# Designing a nanobody against a glutaredoxin domain

A lysine projects from a helix of the target, offering a positive charge at its tip and a hydrocarbon stem for packing. It belongs to a glutaredoxin domain-containing protein from unclassified Candidatus Aminicenantes.

Target sequence: MDYLLFAYPNCNKCETLKKRLAETETAYAEYNLTQTQGKAKIREFINVIKRDDKGAIILPTLVAHTQGIVRAVINSAEEFDGWSKSRG

Starting nanobody: QVQLQESGGGLVQAGGSLRLSCAVSGISVSENDMYWYRQAPGKQRELVAIIFPGDLIVYADSAKGRFTISRDNTKNTVYLQMDNLKPEDTAVYYCNADSGGVHYWGQGTQVTVSS

This is the structural model for those sequences.
Amino acid sequence: MDYLLFAYPNCNKCETLKKRLAETETAYAEYNLTQTQGKAKIREFINVIKRDDKGAIILPTLVAHTQGIVRAVINSAEEFDGWSKSRG
Amino acid sequence: QVQLQESGGGLVQAGGSLRLSCAVSGISVSENDMYWYRQAPGKQRELVAIIFPGDLIVYADSAKGRFTISRDNTKNTVYLQMDNLKPEDTAVYYCNADSGGVHYWGQGTQVTVSS
């Protein structure tokens, strides 16, 4: 299981999720949406990324995948906890 | 030559609204990543909103539910509609374009929200 984290600088919700990932020793690759690589990477997952009622991307977004096959799209530490329990 | 010019700032009472404009020349707002940032005195510049080609939008948490980024491709202009303004929204607001990895900045427009 591989994890991709999409975030932006100074995002409190992003830092809360990162702290939870560190506490559970969950490895992830972080992508900053204000940078070229982050912008390019999120477009690979555009069809699965969740959006709010105004069409904006919900951040943070943690994508759980196996070799590009998406298994979960997680937007909070609470959702990550629920995802981890349902796996086991 | 790429140029960005912000306008629409000013003094407004708390609860009020402002619409910022960013007029762009030299590049297309429809084909490039367009940003709003703000910077209050003594604070770091912070992201407010992004609009990507294809109208993919990001809001920082401070802007969610109150601010709306949009663009008018025929006028080559990006907007920030700011509603329910609060004193903590007081800052210089900057427009930014990312074209091919090169960032272009406007001069900024002052927004001051009084209680």

Numbering is sequential along each chain, without an antibody scheme. All structures and binding effects described here come from computer prediction, not from experiment.

The lysine is target Lys39, initially met by binder Asp33, Tyr35, Phe52 and Asp98. Each variant is built on, and compared with, the best design so far, called the template.

## Asp33Tyr and Ile57Phe

With these substitutions, predicted affinity holds steady, and the template stays. Binder Tyr33 still packs against target Lys39 but cannot form aspartate's salt bridge. Phe57 keeps the backbone hydrogen bond to target Ile57, which needs no particular side chain. New contacts from binder Tyr35 and Phe52 may offset the lost bridge.

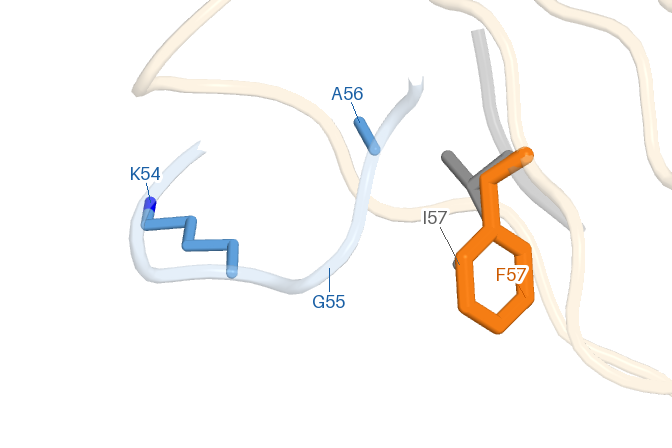
Ile57Phe beside target Lys54, Gly55 and Ala56, with the old side chain gray, the new one orange and the target blue. Dashes in these pictures mark polar contacts in a single prediction; the text counts only contacts that most of the models share.

## Leu56Phe and Gly101Phe

Predicted affinity falls. In the template, binder Leu56 in CDR2 rests on target Ile46 and Ile57, while Gly101 in CDR3 grazes target Thr36. Either new ring might crowd its neighbors, but the variant has no reliable pose in which to check.

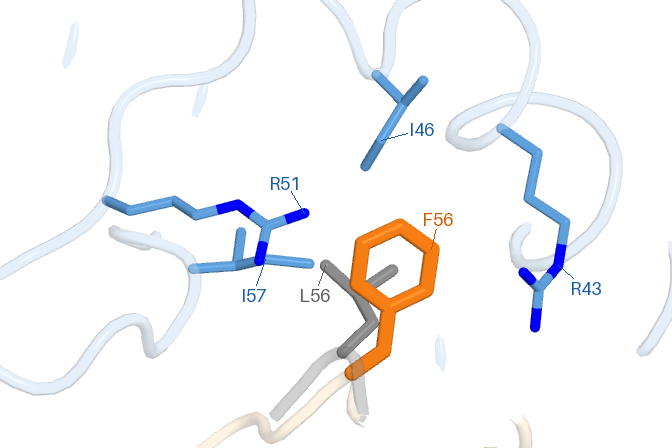
Leu56Phe with target Arg43, Ile46, Arg51 and Ile57.

## Ile50Val and Asp98Tyr

This pair brings a steep fall in predicted affinity. Valine shortens a CDR2 side chain that only brushes target Leu33, and tyrosine removes a CDR3 salt bridge to target Lys39. The lost charge is a plausible cause, though the variant's placement is uncertain.

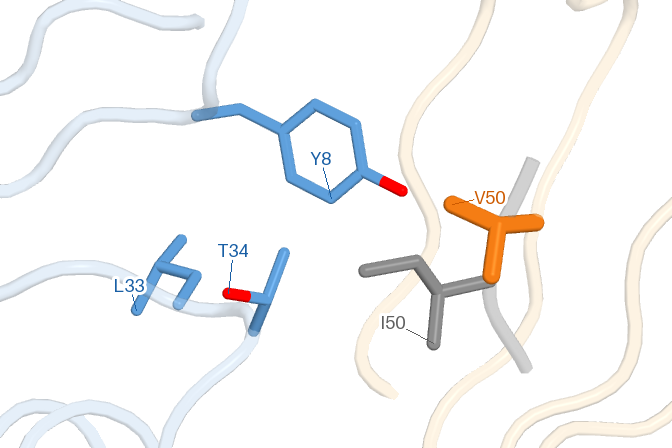
Ile50Val near target Tyr8, Leu33 and Thr34.

## Tyr59Trp and Asp98Glu

Here predicted affinity falls. Tryptophan enlarges the binder ring lying on target Ala56, and glutamate lengthens the acid facing target Lys39. Both changes are chemically conservative, and without a dependable pose the loss goes unexplained.

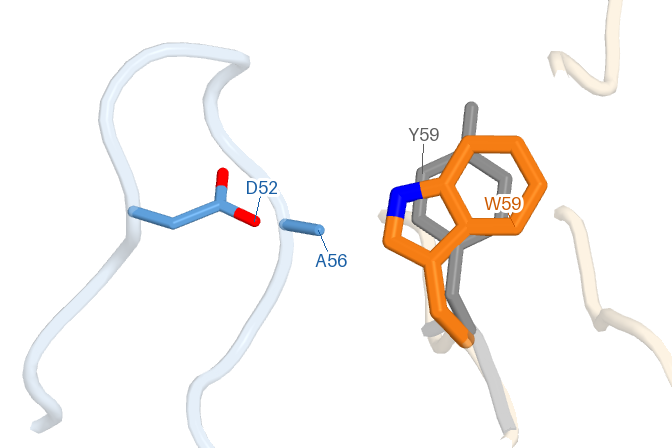
Tyr59Trp beside target Asp52 and Ala56.

## Tyr35Lys and Phe52Leu

Predicted affinity falls sharply. Binder Tyr35 in CDR1 normally hydrogen-bonds to target Lys39, and Phe52 in CDR2 packs against it. A lysine could repel that residue and leucine offers less surface, but no trustworthy complex emerges to confirm either idea.

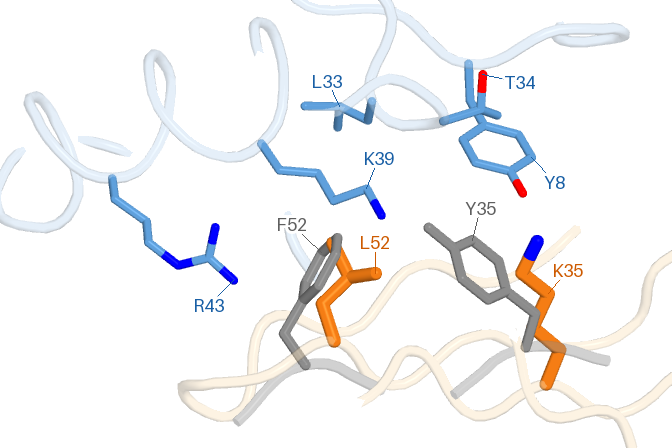
Phe52Leu and Tyr35Lys with target Tyr8, Leu33, Thr34, Lys39 and Arg43.

## Phe52Lys and Tyr59Arg

The result is a large fall in predicted affinity. Positive charges replace the binder rings that lie against target Lys39 and Ala56. Lost packing and repulsion from Lys39 are reasonable suspects, although the model cannot place this variant securely.

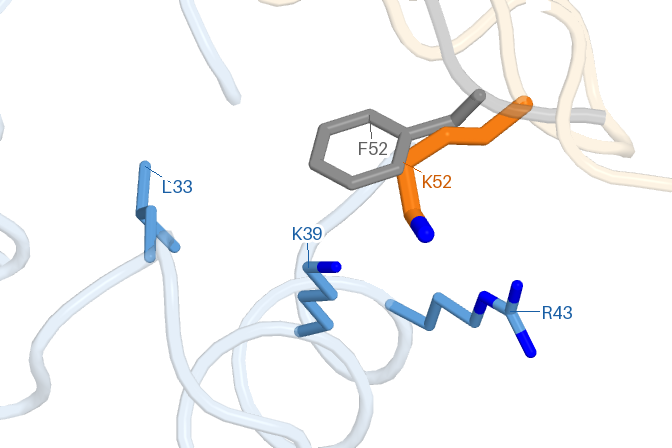
Phe52Lys near target Leu33, Lys39 and Arg43.

## Leu56Gln and Asp98Gly

Predicted affinity falls with this combination. Glutamine puts a polar group where the binder meets target Ile46 and Ile57, and glycine deletes a salt bridge to target Lys39. Either could hurt, and the pose is too uncertain to separate them.

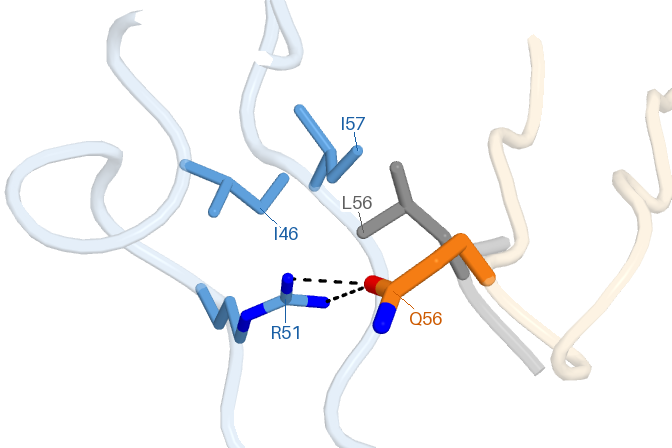
Leu56Gln with target Ile46, Arg51 and Ile57.

## Pro53Phe and Asp98Glu

Predicted affinity rises strongly, and this variant becomes the template. Binder Pro53 hardly reaches target Arg43, whereas Phe53 packs on it, as a flat ring can against arginine. Glu98 keeps the bridge to target Lys39 and adds a hydrogen bond to Thr36. Binder Tyr35 and Ile50 also gain contacts with target Thr34.

Asp98Glu accompanies a loss when paired with Tyr59Trp, so the partner substitution matters, and neither change here earns the credit alone.

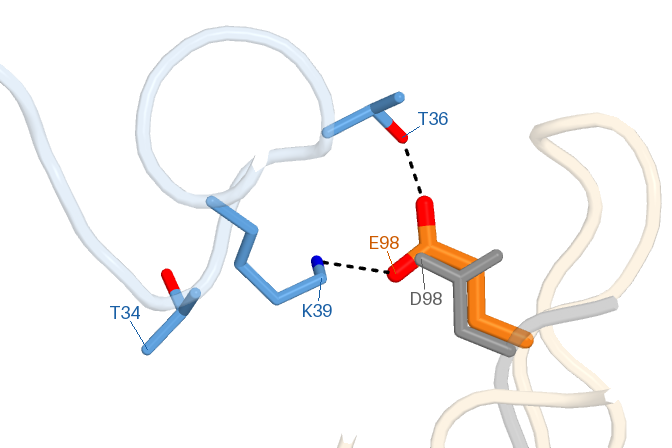
Asp98Glu with target Thr34, Thr36 and Lys39.

## Asp55Tyr and Gly101Leu

Predicted affinity rises, and both substitutions are carried forward. Neither original residue has a steady contact in the template. Binder Tyr55 now lightly touches target Ile46 and Arg51, while Leu101 packs on target Thr36. Covering more surface at the edges of the site probably helps.

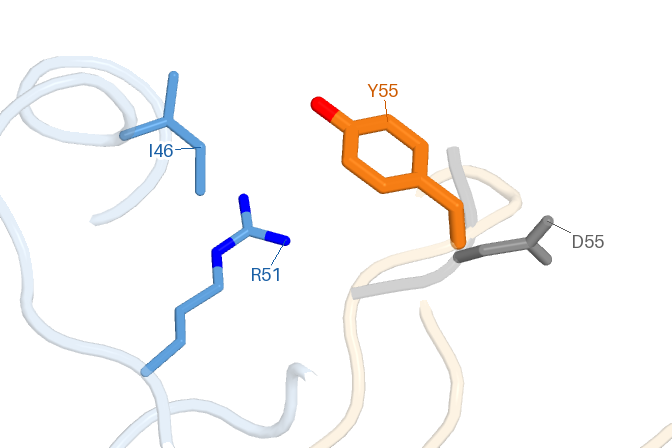
Asp55Tyr beside target Ile46 and Arg51.

## Phe53Arg and Glu98Gln

A sharp fall in predicted affinity follows. Binder Phe53, which in this template lies across target Lys39, Ala40 and Arg43, gives way to a positive charge close to Arg43. Gln98 hydrogen-bonds to target Thr36 and Lys39 but forms no salt bridge, and binder Ile50 and Phe52 lose some packing. Both substitutions appear to suit this basic helix poorly.

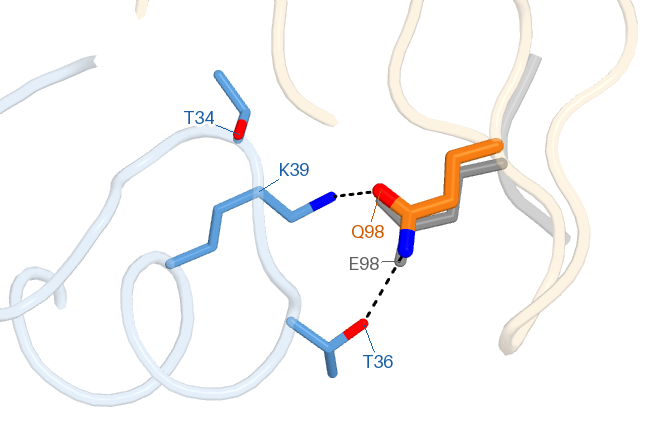
Glu98Gln with target Thr34, Thr36 and Lys39.

## Asp33Glu and Ile50His

Predicted affinity falls a long way. Binder Glu33 preserves the packing and salt bridge with target Lys39. His50, however, trades isoleucine's contacts with target Leu33 and Thr34 for Tyr8 and Lys39, and binder Tyr35 and Leu47 also let go of Thr34. New contacts from binder Val58 and Asp61 apparently cannot compensate.

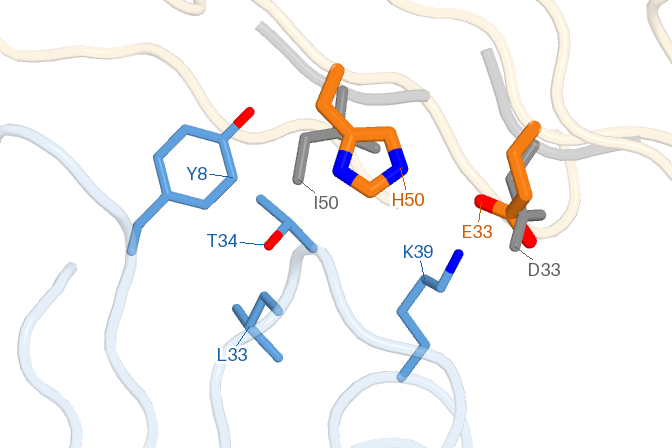
Ile50His and Asp33Glu near target Tyr8, Leu33, Thr34 and Lys39.

## Tyr35His and Ile57Thr

Predicted affinity rises, giving a new template. Binder His35 keeps the hydrogen bond to target Lys39 but gives up tyrosine's contacts with Thr34. Thr57 retains the backbone bond to target Ile57 while no longer packing on Ala56.

The gains lie elsewhere: binder Phe52 reaches target Leu33, and Glu98 adds contacts with target Gln35 and the Thr36 backbone. Perhaps the smaller side chains let their neighbors settle more closely.

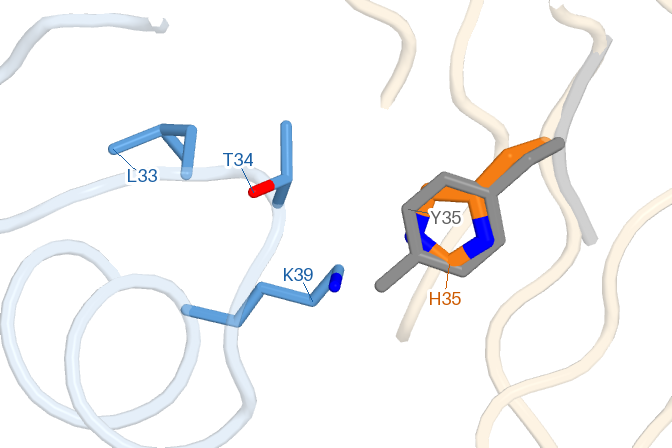
Tyr35His with target Leu33, Thr34 and Lys39.

## Asp33Glu and Phe52Trp

This variant's predicted affinity falls steeply. Binder Glu33 keeps its salt bridge and even adds a hydrogen bond to target Thr36. Yet Trp52 holds only target Lys39 and Ile57, losing phenylalanine's contacts with Leu33 and Ile42, and binder Leu101 leaves Thr36. The larger ring may fit badly, although Asp33Glu, present in the Ile50His variant too, cannot be cleared.

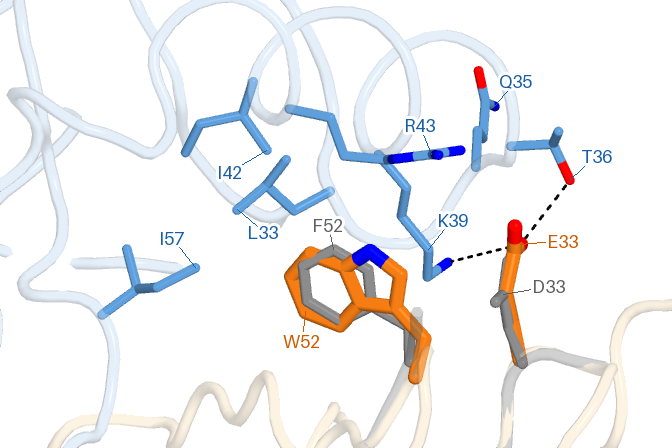
Phe52Trp and Asp33Glu among target Leu33, Thr36, Lys39, Ile42 and Ile57.

## Ile50Asn and Tyr59Val

Predicted affinity falls heavily. Binder Asn50 hydrogen-bonds to target Tyr8 instead of packing on Leu33 and Thr34, and Val59 loses tyrosine's hold on target Ala56. The nanobody shifts, breaking the bond from binder Asp61 to target Tyr8 and some of Glu98's contacts. The original side chains may help set the binding orientation.

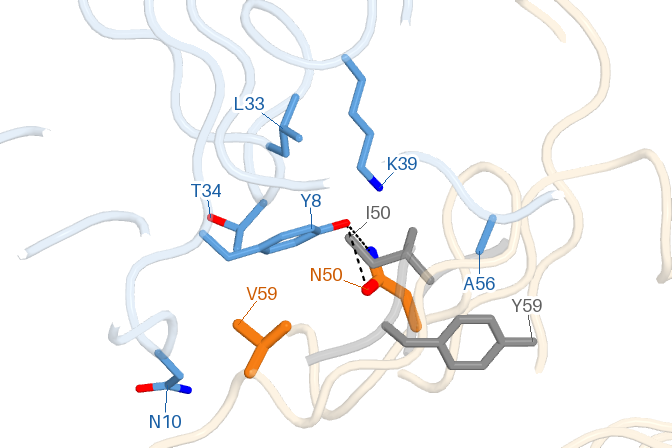
Ile50Asn and Tyr59Val with target Tyr8, Leu33, Thr34 and Ala56.

## Phe52Glu and Glu98His

The fall in predicted affinity is large. An acid might seem suited to target Lys39 and Arg43, but binder Glu52 only skims them and abandons phenylalanine's hydrophobic contacts. His98 hydrogen-bonds to target Thr36 and Lys39 without a salt bridge. Binder Ile50 and Phe53 lose packing too, suggesting that polar contacts cannot replace this nonpolar cluster.

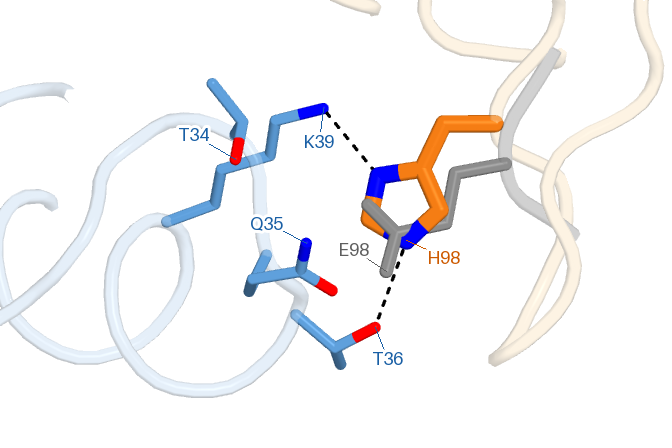
Glu98His beside target Thr34, Gln35, Thr36 and Lys39.

## Asp33Tyr and Glu98Ser

Together these make predicted affinity fall sharply. Binder Tyr33 merely packs on target Lys39, and the short Ser98 scarcely reaches it, so both salt bridges vanish. Binder Leu47 and Ile50 also lose packing. Asp33Tyr is tolerated in the earlier variant that keeps Asp98, which suggests that Lys39 needs at least one acidic partner.

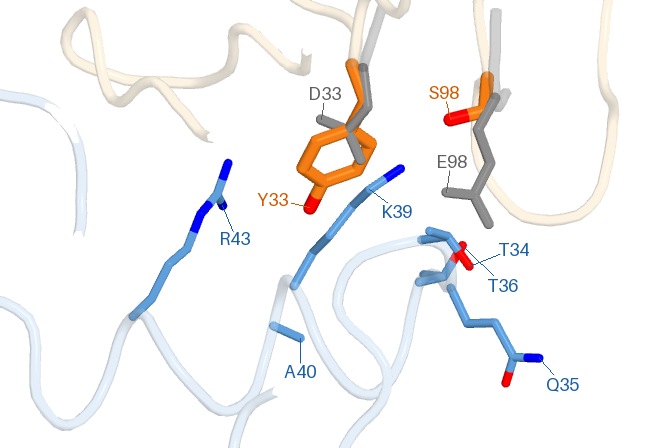
Glu98Ser and Asp33Tyr near target Gln35, Thr36, Lys39 and Arg43.

## Leu56Tyr and Leu101Asn

Predicted affinity is essentially unchanged, so the template stands. Binder Tyr56 keeps target Ile46 and exchanges Ile57 for Arg51, while Asn101 makes only glancing contact with target Thr36. Added packing by binder Phe53 on target Lys39 and Ala40 may balance the losses. Position 56 can evidently hold a ring in this setting.

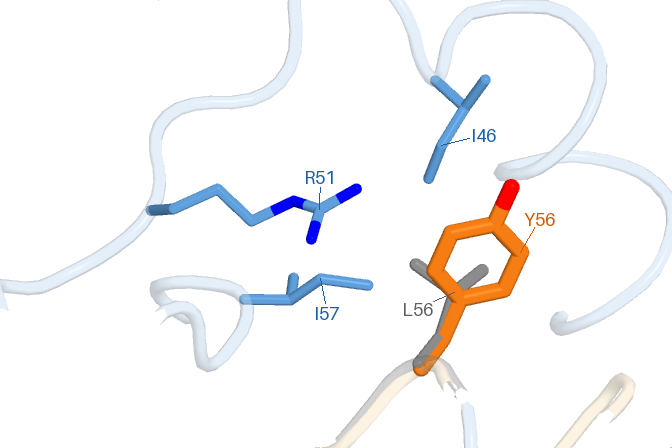
Leu56Tyr with target Ile46, Arg51 and Ile57.

## What the target wants from a binder

The best design carries Tyr35His, Pro53Phe, Asp55Tyr, Ile57Thr, Asp98Glu and Gly101Leu. Its predicted affinity is far above the starting nanobody's, and its interface is modelled with confidence.

Final sequence: QVQLQESGGGLVQAGGSLRLSCAVSGISVSENDMHWYRQAPGKQRELVAIIFFGYLTVYADSAKGRFTISRDNTKNTVYLQMDNLKPEDTAVYYCNAESGLVHYWGQGTQVTVSS

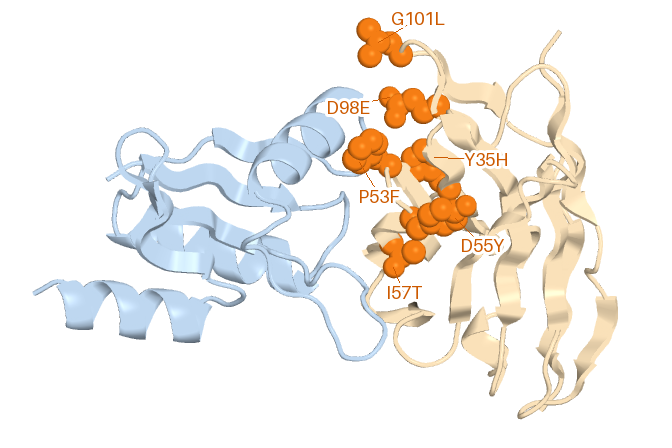
The final complex, with the target pale blue, the binder pale orange and the substituted side chains as orange spheres.

The predictions favor surrounding target Lys39 with acids and a hydrogen-bonding partner: binder Asp33, Glu98 and His35. Glu98 also engages target Gln35 and Thr36, and every variant lacking an acid at position 98 fares worse.

Beside these, they favor nonpolar side chains of particular shapes: binder Ile50 on target Leu33 and Thr34, Phe52 among target Leu33, Lys39, Ile42 and Ile57, and Phe53 on target Arg43. Binder Tyr59 covers target Ala56, while framework Leu47, Ala60 and Asp61 hold target Tyr8. Binder position 57 bonds through its backbone and accepts varied side chains, and positions 56 and 101 allow some latitude.

Since the substitutions come in pairs, individual preferences remain inferences. On that basis, the predictions argue against positive charge facing target Lys39 or Arg43, polar residues at binder position 50, and replacing binder Phe52 or Tyr59.